Reading an antibody interface against a bacterial toxin

The target is a bacterial toxin, or possibly one domain of it. The site combines a set of strands, a helical stretch and a few loop residues, and the binder is an antibody Fv with a heavy chain (HC) and a light chain (LC).

Toxin sequence: MKNFKWDEEKNKLLKKERGVSFEEILNSTFWGAEKHKTRKNQIVLLFEHEKYVWVVPCVVDDKFIFLKTMFPSRKYTKMLKSKEGAK

Starting design: VH: QVQLVQSGAEVKKPGSSVKVSCKASGGSFELYFFSWVRQAPGQGLEYLGWIFHLIGKTKYNEKFKGRVTITADKSTSTAYMELSSLRSEDTAVYYCARGGDKDSLGGGGLKYWGQGTMVTVSS VL: DVVMTQSPLSLPVTLGQPASISCRSSQSLQDSIGNNFLYWFQQRPGQSPRRLIYKNSNRDSGVPDRFSGSGSGTDFTLKISRVEAEDVGVYYCMQSYDQPITFGQGTKLEIK

Structure prediction before any mutation:
Amino acid sequence: MKNFKWDEEKNKLLKKERGVSFEEILNSTFWGAEKHKTRKNQIVLLFEHEKYVWVVPCVVDDKFIFLKTMFPSRKYTKMLKSKEGAK
Amino acid sequence: QVQLVQSGAEVKKPGSSVKVSCKASGGSFELYFFSWVRQAPGQGLEYLGWIFHLIGKTKYNEKFKGRVTITADKSTSTAYMELSSLRSEDTAVYYCARGGDKDSLGGGGLKYWGQGTMVTVSS
Amino acid sequence: DVVMTQSPLSLPVTLGQPASISCRSSQSLQDSIGNNFLYWFQQRPGQSPRRLIYKNSNRDSGVPDRFSGSGSGTDFTLKISRVEAEDVGVYYCMQSYDQPITFGQGTKLEIK
């Protein structure tokens, strides 16, 4: 299993501006993943955090999973809320 | 070019364990969901669980609670399924399956399948 | 668990004629933006399952266009417009909307 990596100044900014850090999102519920359509080493990780689905774009190499950013997604949040309602 | 090649058939006694392997080619192993599905003779398909190796996540069908373990080894591009405390009703063909590029939810959509591994449990 | 119910369980068909297989789920498989997490698989005699249709209506690469999926929510249909000899086998629907993933019991398609 590869180690996670990110820009720590970006992480602090995300915590300040969006209310969640990469550490917190990685400890949240894993929902799924989506490969980039054309870039073979890029993938989006999907986590549920506090009732929202967060999209985490990543670049993967031989040593690390680099977390580029994260943002809540209206599309995937709607998907998750629908599934919770069905249960 | 995606190919999943499974380990050979096994004959086991009740109470023992079996570990089936699934070697994958044709893609970045850790970026896909690998699932395990079984089929008892003359019966339908039954889902066991999945692994997403990139971040070390697994999910199991609660029916098999504590008896099934799914692991992976990126260095050999191989997924494994181990079933413990075997019973005669565990006699089945065990399949591995891999998700495709567009299968975003946990477990993937089971796009590519291995050839199957017959596990026979008899006393 | 989501129960997937197929009908018919046995489907004898004359070569060249259409075939239709129904799959009903015990819960809606549709999310709030309209995706249906319903899949169709073919298993020819002695072979591994092969995925035909993903998310209800999308044909996988290499699957002949005589196969199509339709429906939504809890009712889904796999259609084969003209059955060929190579279509003999068992067909399964599967849902991935809720864990655990579950399959229908299968429909055996045979040539009369």

Numbering runs sequentially along each chain. Binder residues carry HC or LC, and all others belong to the toxin. At the start, the HC loops cover strand residues including Phe30, Ala33, Ile43 and Leu45, while the LC loops meet the helical stretch around Lys75, Met79 and Lys83. Every structure and outcome here is a computed prediction, with no lab measurement behind it.

Would swapping the starting design for HC G56D + LC F37Y improve predicted binding? HC Gly56 only grazes Met1, and LC Phe37 rests against Met79. Yes, the prediction improves. HC Asp56 now packs against Met1, while LC Tyr37 lightly touches Met79 and Lys83. Elsewhere, HC Lys74 gains a salt bridge to Asp62, HC Leu31 leaves Val60, and LC Tyr97 loses hydrogen bonds to Ser82 and Lys83. The new packing may help outweigh those losses, though neither mutation can be credited alone. Both are carried forward.

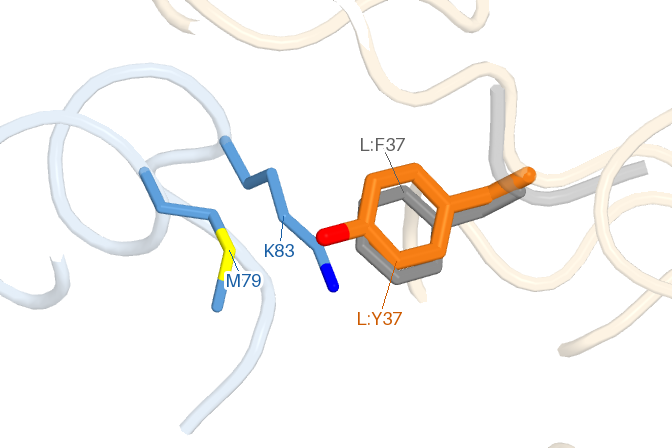
LC F37Y beside Met79 and Lys83, with the old side chain gray, the new one orange and toxin residues blue. These views use one predicted model apiece and draw its polar contacts as dashes; the text counts only contacts that most of the models share.

Might HC F33W be expected to bind more poorly than the best design so far? HC Phe33, in CDR-H1, lies against Phe30. Yes, poorer binding is expected, and phenylalanine stays. The tryptophan keeps Phe30 and reaches Gly32, but HC Phe52 loses its contact with Leu45. The larger ring probably disturbs the packing of its neighbors.

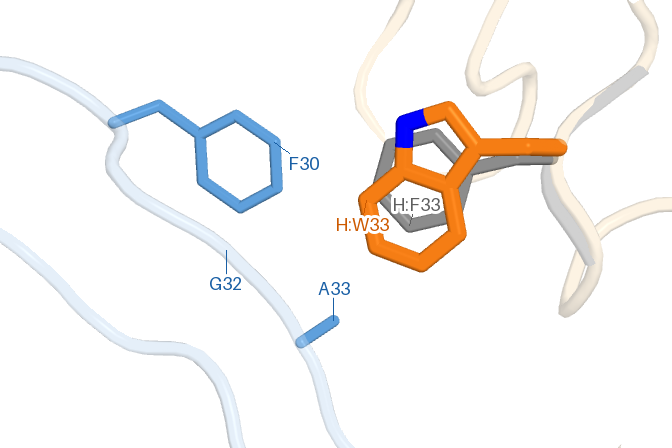
HC F33W beside toxin Phe30, Gly32 and Ala33.

Assuming HC S28D + HC G107I were built, would it beat the best design so far? HC Ser28, in CDR-H1, brushes Lys40, and HC Gly107, in CDR-H3, has no lasting toxin contact. Probably not; they are predicted to be about even, and neither mutation is kept. HC Asp28 forms a salt bridge with Lys35, while HC Ile107 finds no partner. HC Leu105 gains Tyr76 as HC Ser104 loses Glu34. The new bridge may do little more than repay the cost of pulling its charges out of water.

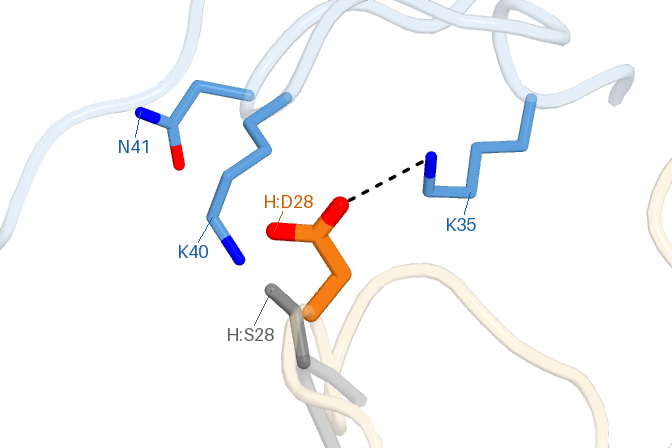
HC S28D beside toxin Lys35, Lys40 and Asn41.

Is LC S96A an upgrade for predicted binding? LC Ser96, in CDR-L3, makes only glancing contact with Lys83. No, it is a sideways move, and serine stays. The alanine has no steady contact, and the HC Lys74 bridge to Asp62 disappears. Both that bridge and the serine hydroxyl appear to contribute little.

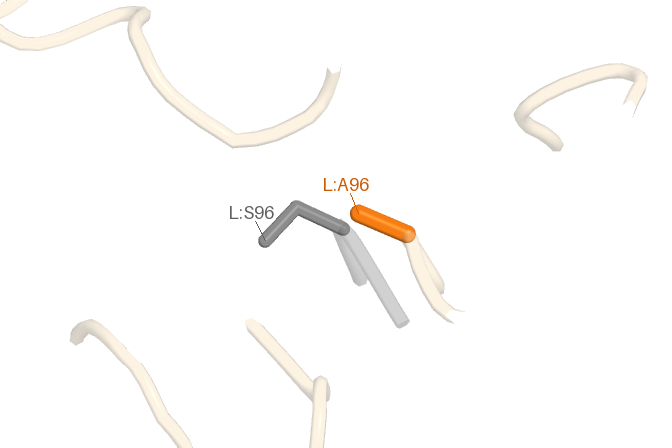
LC S96A, with no toxin residue close enough to draw.

Would trading the best design so far for HC Y32D + HC F52V improve its hold on the toxin? HC Tyr32 leans on Lys35, and HC Phe52, in CDR-H2, sits among Phe30, Ala33, Ile43 and Leu45. No, a large setback is predicted, and the pair is dropped. The variant cannot be placed reliably, so its contacts are unknown. Valine is probably too short to cover the patch that phenylalanine fills, but losing the tyrosine ring may also matter.

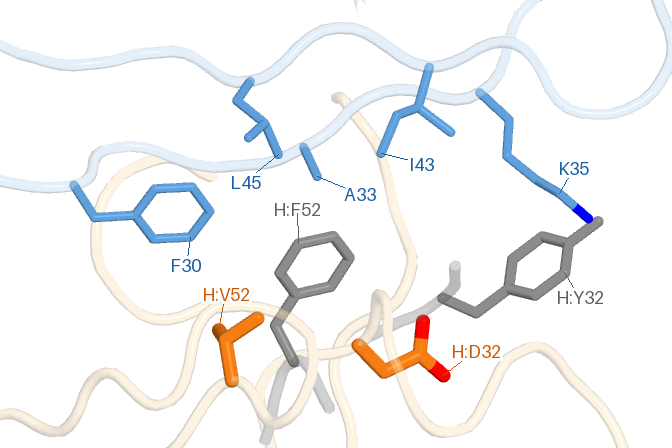
HC Y32D + HC F52V with toxin Phe30, Ala33, Lys35, Ile43 and Leu45.

Should we expect weaker binding from HC F33Y + HC F52R? Both phenylalanines touch Phe30, and HC Phe52 also meets Ala33, Ile43 and Leu45. Yes, far weaker binding is expected, and neither mutation is kept. No dependable binding arrangement emerges. Burying an arginine's charge among nonpolar side chains is a plausible cost, although this round cannot separate it from the added tyrosine hydroxyl.

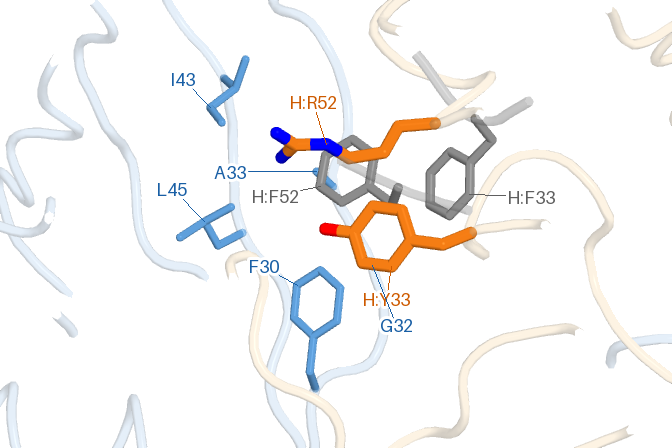
HC F33Y + HC F52R with toxin Phe30, Gly32, Ala33, Ile43 and Leu45.

If HC L31Y + HC L105I were made, would it outdo the best design so far? In that design, HC Leu31 in CDR-H1 touches Lys35 and Ile43, and HC Leu105 in CDR-H3 shares a backbone hydrogen bond with Ala33. Probably not; it is predicted to fall short, so both leucines stay. The binder shifts, with HC Tyr31 against Lys35 and Val60, and HC Ile105 against Trp31 and Met79 but without the backbone bond. Among other changes, HC Ser104 gains a hydrogen bond to Tyr76 and LC Ile33 leaves Met79. Isoleucine branches near the backbone and may strain the loop, or the bulkier tyrosine may drive the shift.

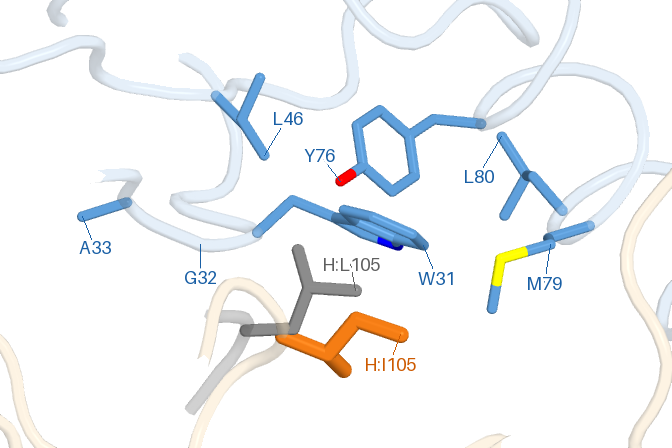
HC L105I among toxin residues including Trp31, Ala33, Tyr76 and Met79.

Is HC F33N + HC I55L a step up from the best design so far? HC Phe33 rests on Phe30, and HC Ile55, in CDR-H2, touches both Phe4 and Phe30. No, it is a large predicted downgrade, and the pair is dropped. The complex is too uncertain to show new contacts. A small, polar asparagine is probably a poor substitute for the ring against Phe30, though leucine's different branching could contribute.

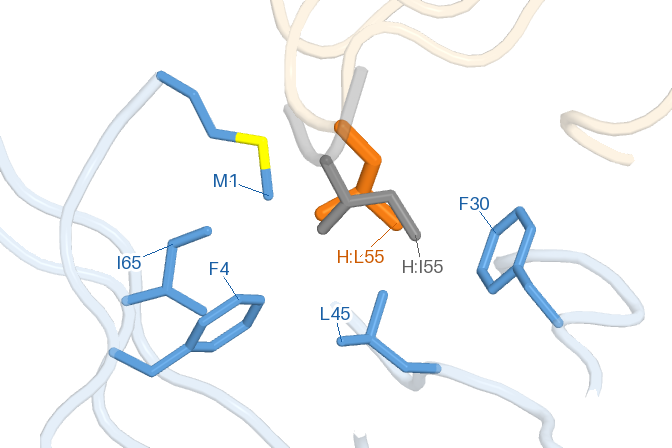
HC I55L with toxin Met1, Phe4, Phe30, Leu45 and Ile65.

Would switching to LC D31M improve predicted binding? LC Asp31, in CDR-L1, sits against Met79. Yes, an improvement is predicted, and the mutation is carried forward. The binder shifts, and the methionine lies along Lys75, Tyr76 and Met79. HC Phe33 adds Gly32 and Ala33, and HC Ser104 bonds to Tyr76, while LC Ile33 leaves Met79 and HC Lys74 loses its bridge. A flexible nonpolar chain plausibly suits this surface better than an aspartate with no charge partner.

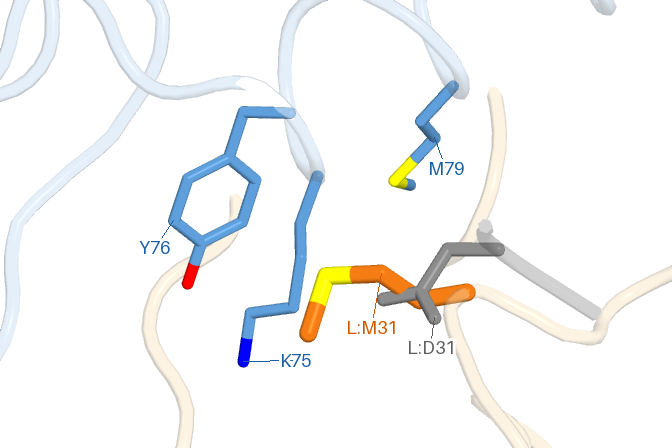
LC D31M beside toxin Lys75, Tyr76 and Met79, with the old binder laid onto the new pose.

Might HC Y32W + HC F33Y bind less well than the best design so far? In CDR-H1, HC Tyr32 meets Lys35, and HC Phe33 now covers Phe30, Gly32 and Ala33. Yes, much poorer binding is expected, and neither mutation stays. HC Trp32 still touches Lys35, but HC Tyr33 trades its packing for a hydrogen bond to the Ala33 backbone. HC Ser104 loses its bonds to Ala33 and Tyr76, and HC Phe52 leaves Ile43. The added hydroxyl may compete with CDR-H3 for the strand backbone, although the tryptophan's bulk cannot be ruled out.

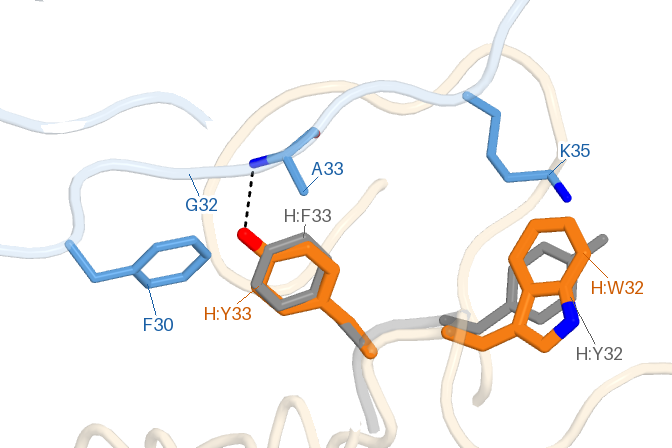
HC Y32W + HC F33Y with toxin Phe30, Gly32, Ala33 and Lys35.

Supposing HC D103Y + HC G106D were built, would it beat the best design so far? In CDR-H3, HC Asp103 skims Ala33 and Glu34, and HC Gly106 makes a backbone-to-backbone hydrogen bond with Trp31. Probably not; it is predicted to fall far short, and both mutations are discarded. The variant has no reliable placement, so its contacts offer no explanation. Glycine may allow a close approach to the strand that aspartate blocks, or the tyrosine may crowd the loop.

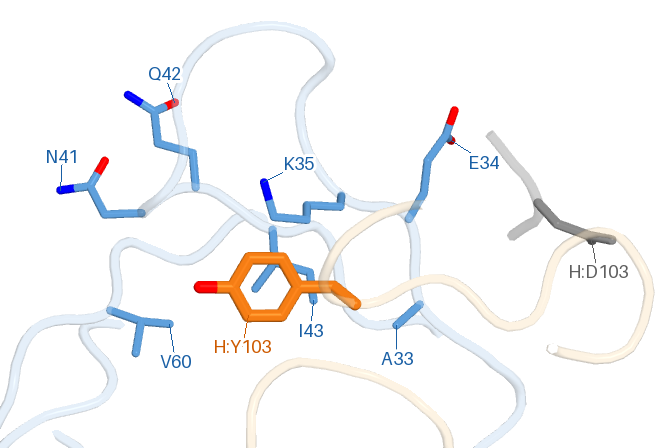
HC D103Y laid onto the earlier design's pose, near toxin residues including Ala33, Glu34, Lys35 and Ile43.

Is HC L105R + LC Y37K an upgrade over the best design so far? HC Leu105 now nestles among Trp31, Tyr76 and Met79, and LC Tyr37, in CDR-L1, also rests on Met79. No, it is a predicted downgrade, and neither is kept. HC Arg105 touches Trp31 and bonds to its backbone, but lies near the positive charge of Lys83, while LC Lys37 makes no lasting contact. Other losses include the HC Ser104 bond to Tyr76. Lost packing around Met79 and charge repulsion are both likely costs.

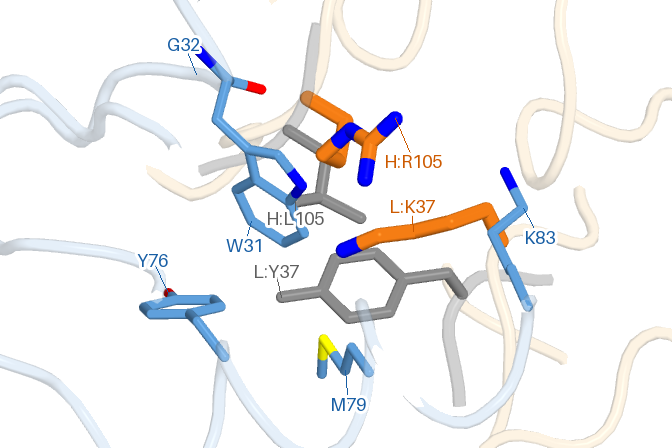
HC L105R + LC Y37K with toxin Trp31, Gly32, Tyr76, Met79 and Lys83.

Would replacing the best design so far with LC Y37H + LC Y97R improve it? Both tyrosines touch Met79, and LC Tyr97, in CDR-L3, also lies against Lys83 and forms hydrogen bonds with Ser82 and Lys83. No, a setback is predicted, and the tyrosines stay. LC His37 has no steady partner, and LC Arg97 keeps only Met79. The broad tyrosine rings probably cover the helix better, and its lysines may make arginine unwelcome.

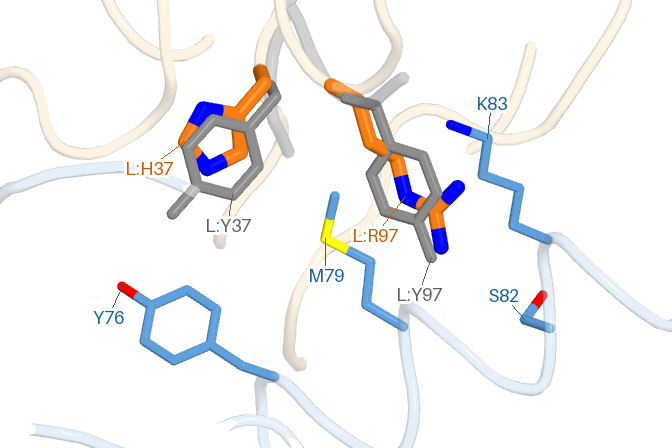
LC Y37H + LC Y97R with toxin Tyr76, Met79, Ser82 and Lys83.

Might HC W50Y + LC D98R be expected to weaken binding? HC Trp50, in CDR-H2, presses against Phe30, and LC Asp98, in CDR-L3, forms a salt bridge with Lys83. Yes, poorer binding is expected, and the pair is dropped. The smaller tyrosine only just reaches Phe30. LC Arg98 still touches Lys83 and bonds to its backbone, but the bridge is gone, as are the HC Ser104 bonds to Ala33 and Tyr76. Thinner cover on Phe30, the reversed charge or both could be responsible.

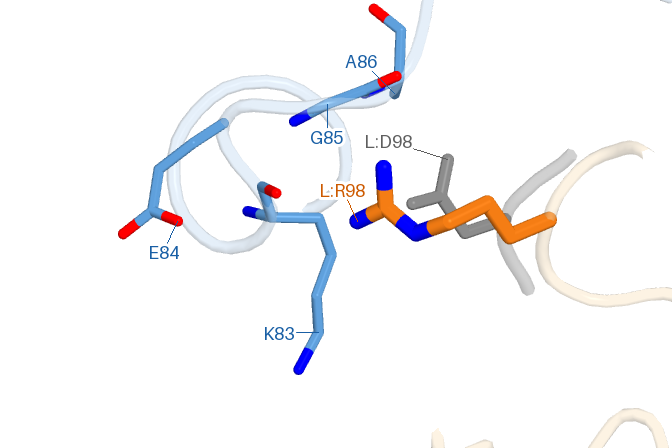
LC D98R beside toxin Lys83, Glu84, Gly85 and Ala86.

Assuming LC M31D + LC I33D were made, would it beat the best design so far? In CDR-L1, LC Met31 lies along Lys75, Tyr76 and Met79, while LC Ile33 has no lasting toxin contact. Most likely, yes; better binding is predicted, and both mutations are kept. Each aspartate forms a salt bridge with Lys75. HC Leu31 regains Val60, and HC Leu105 takes over the Ala33 backbone bond from HC Ser104, which also loses Tyr76. Aspartate at LC position 31 earlier ranked below methionine, but here it has a charge partner, and the two bridges together plausibly outweigh the lost packing.

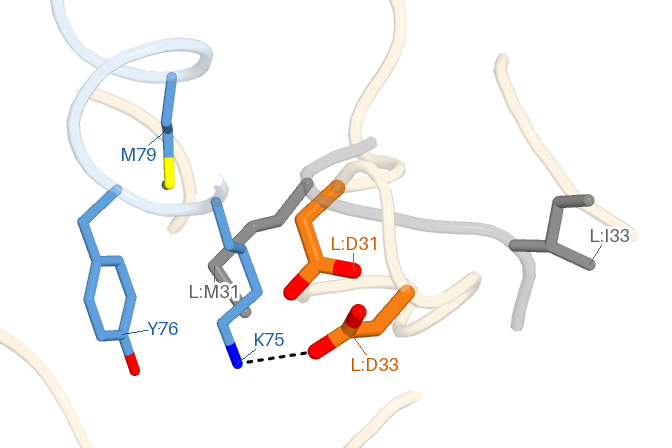
LC M31D + LC I33D beside toxin Lys75, Tyr76 and Met79.

This last variant is the best design overall, with a confidently modelled interface and far better predicted binding than the start. It differs from the start by HC G56D + LC I33D + LC F37Y, since LC position 31 has returned to aspartate.

Final design: VH: QVQLVQSGAEVKKPGSSVKVSCKASGGSFELYFFSWVRQAPGQGLEYLGWIFHLIDKTKYNEKFKGRVTITADKSTSTAYMELSSLRSEDTAVYYCARGGDKDSLGGGGLKYWGQGTMVTVSS VL: DVVMTQSPLSLPVTLGQPASISCRSSQSLQDSDGNNYLYWFQQRPGQSPRRLIYKNSNRDSGVPDRFSGSGSGTDFTLKISRVEAEDVGVYYCMQSYDQPITFGQGTKLEIK

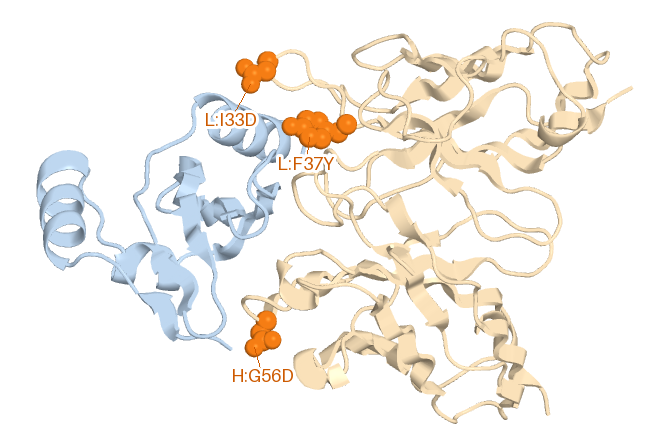
The final complex, with the toxin pale blue, the binder pale orange and the side chains that differ from the start as orange spheres.

On the toxin's strands, the predictions favor closely fitted nonpolar side chains. HC Phe33, HC Trp50, HC Phe52 and HC Ile55 surround Phe30, while HC Leu105 spans Trp31 and the helix, and the CDR-H3 backbone bonds to Ala33. Tryptophan at HC position 33 is disfavored on its own. Variants that shrink these residues, add polarity or alter HC Asp103 and HC Gly106 also fare worse, though those mutations come in pairs and their separate costs are uncertain.

On the helix, the predictions favor aromatic cover for Met79 from LC Tyr37 and LC Tyr97, along with acidic partners for the lysines: LC Asp31 and LC Asp33 for Lys75, and LC Asp98 for Lys83. Not every salt bridge brings a gain, as the variant with one to Lys35 only draws even. The favored binder keeps its nonpolar core intact, pairs negative charges with the helical lysines and avoids new arginines or lysines beside them.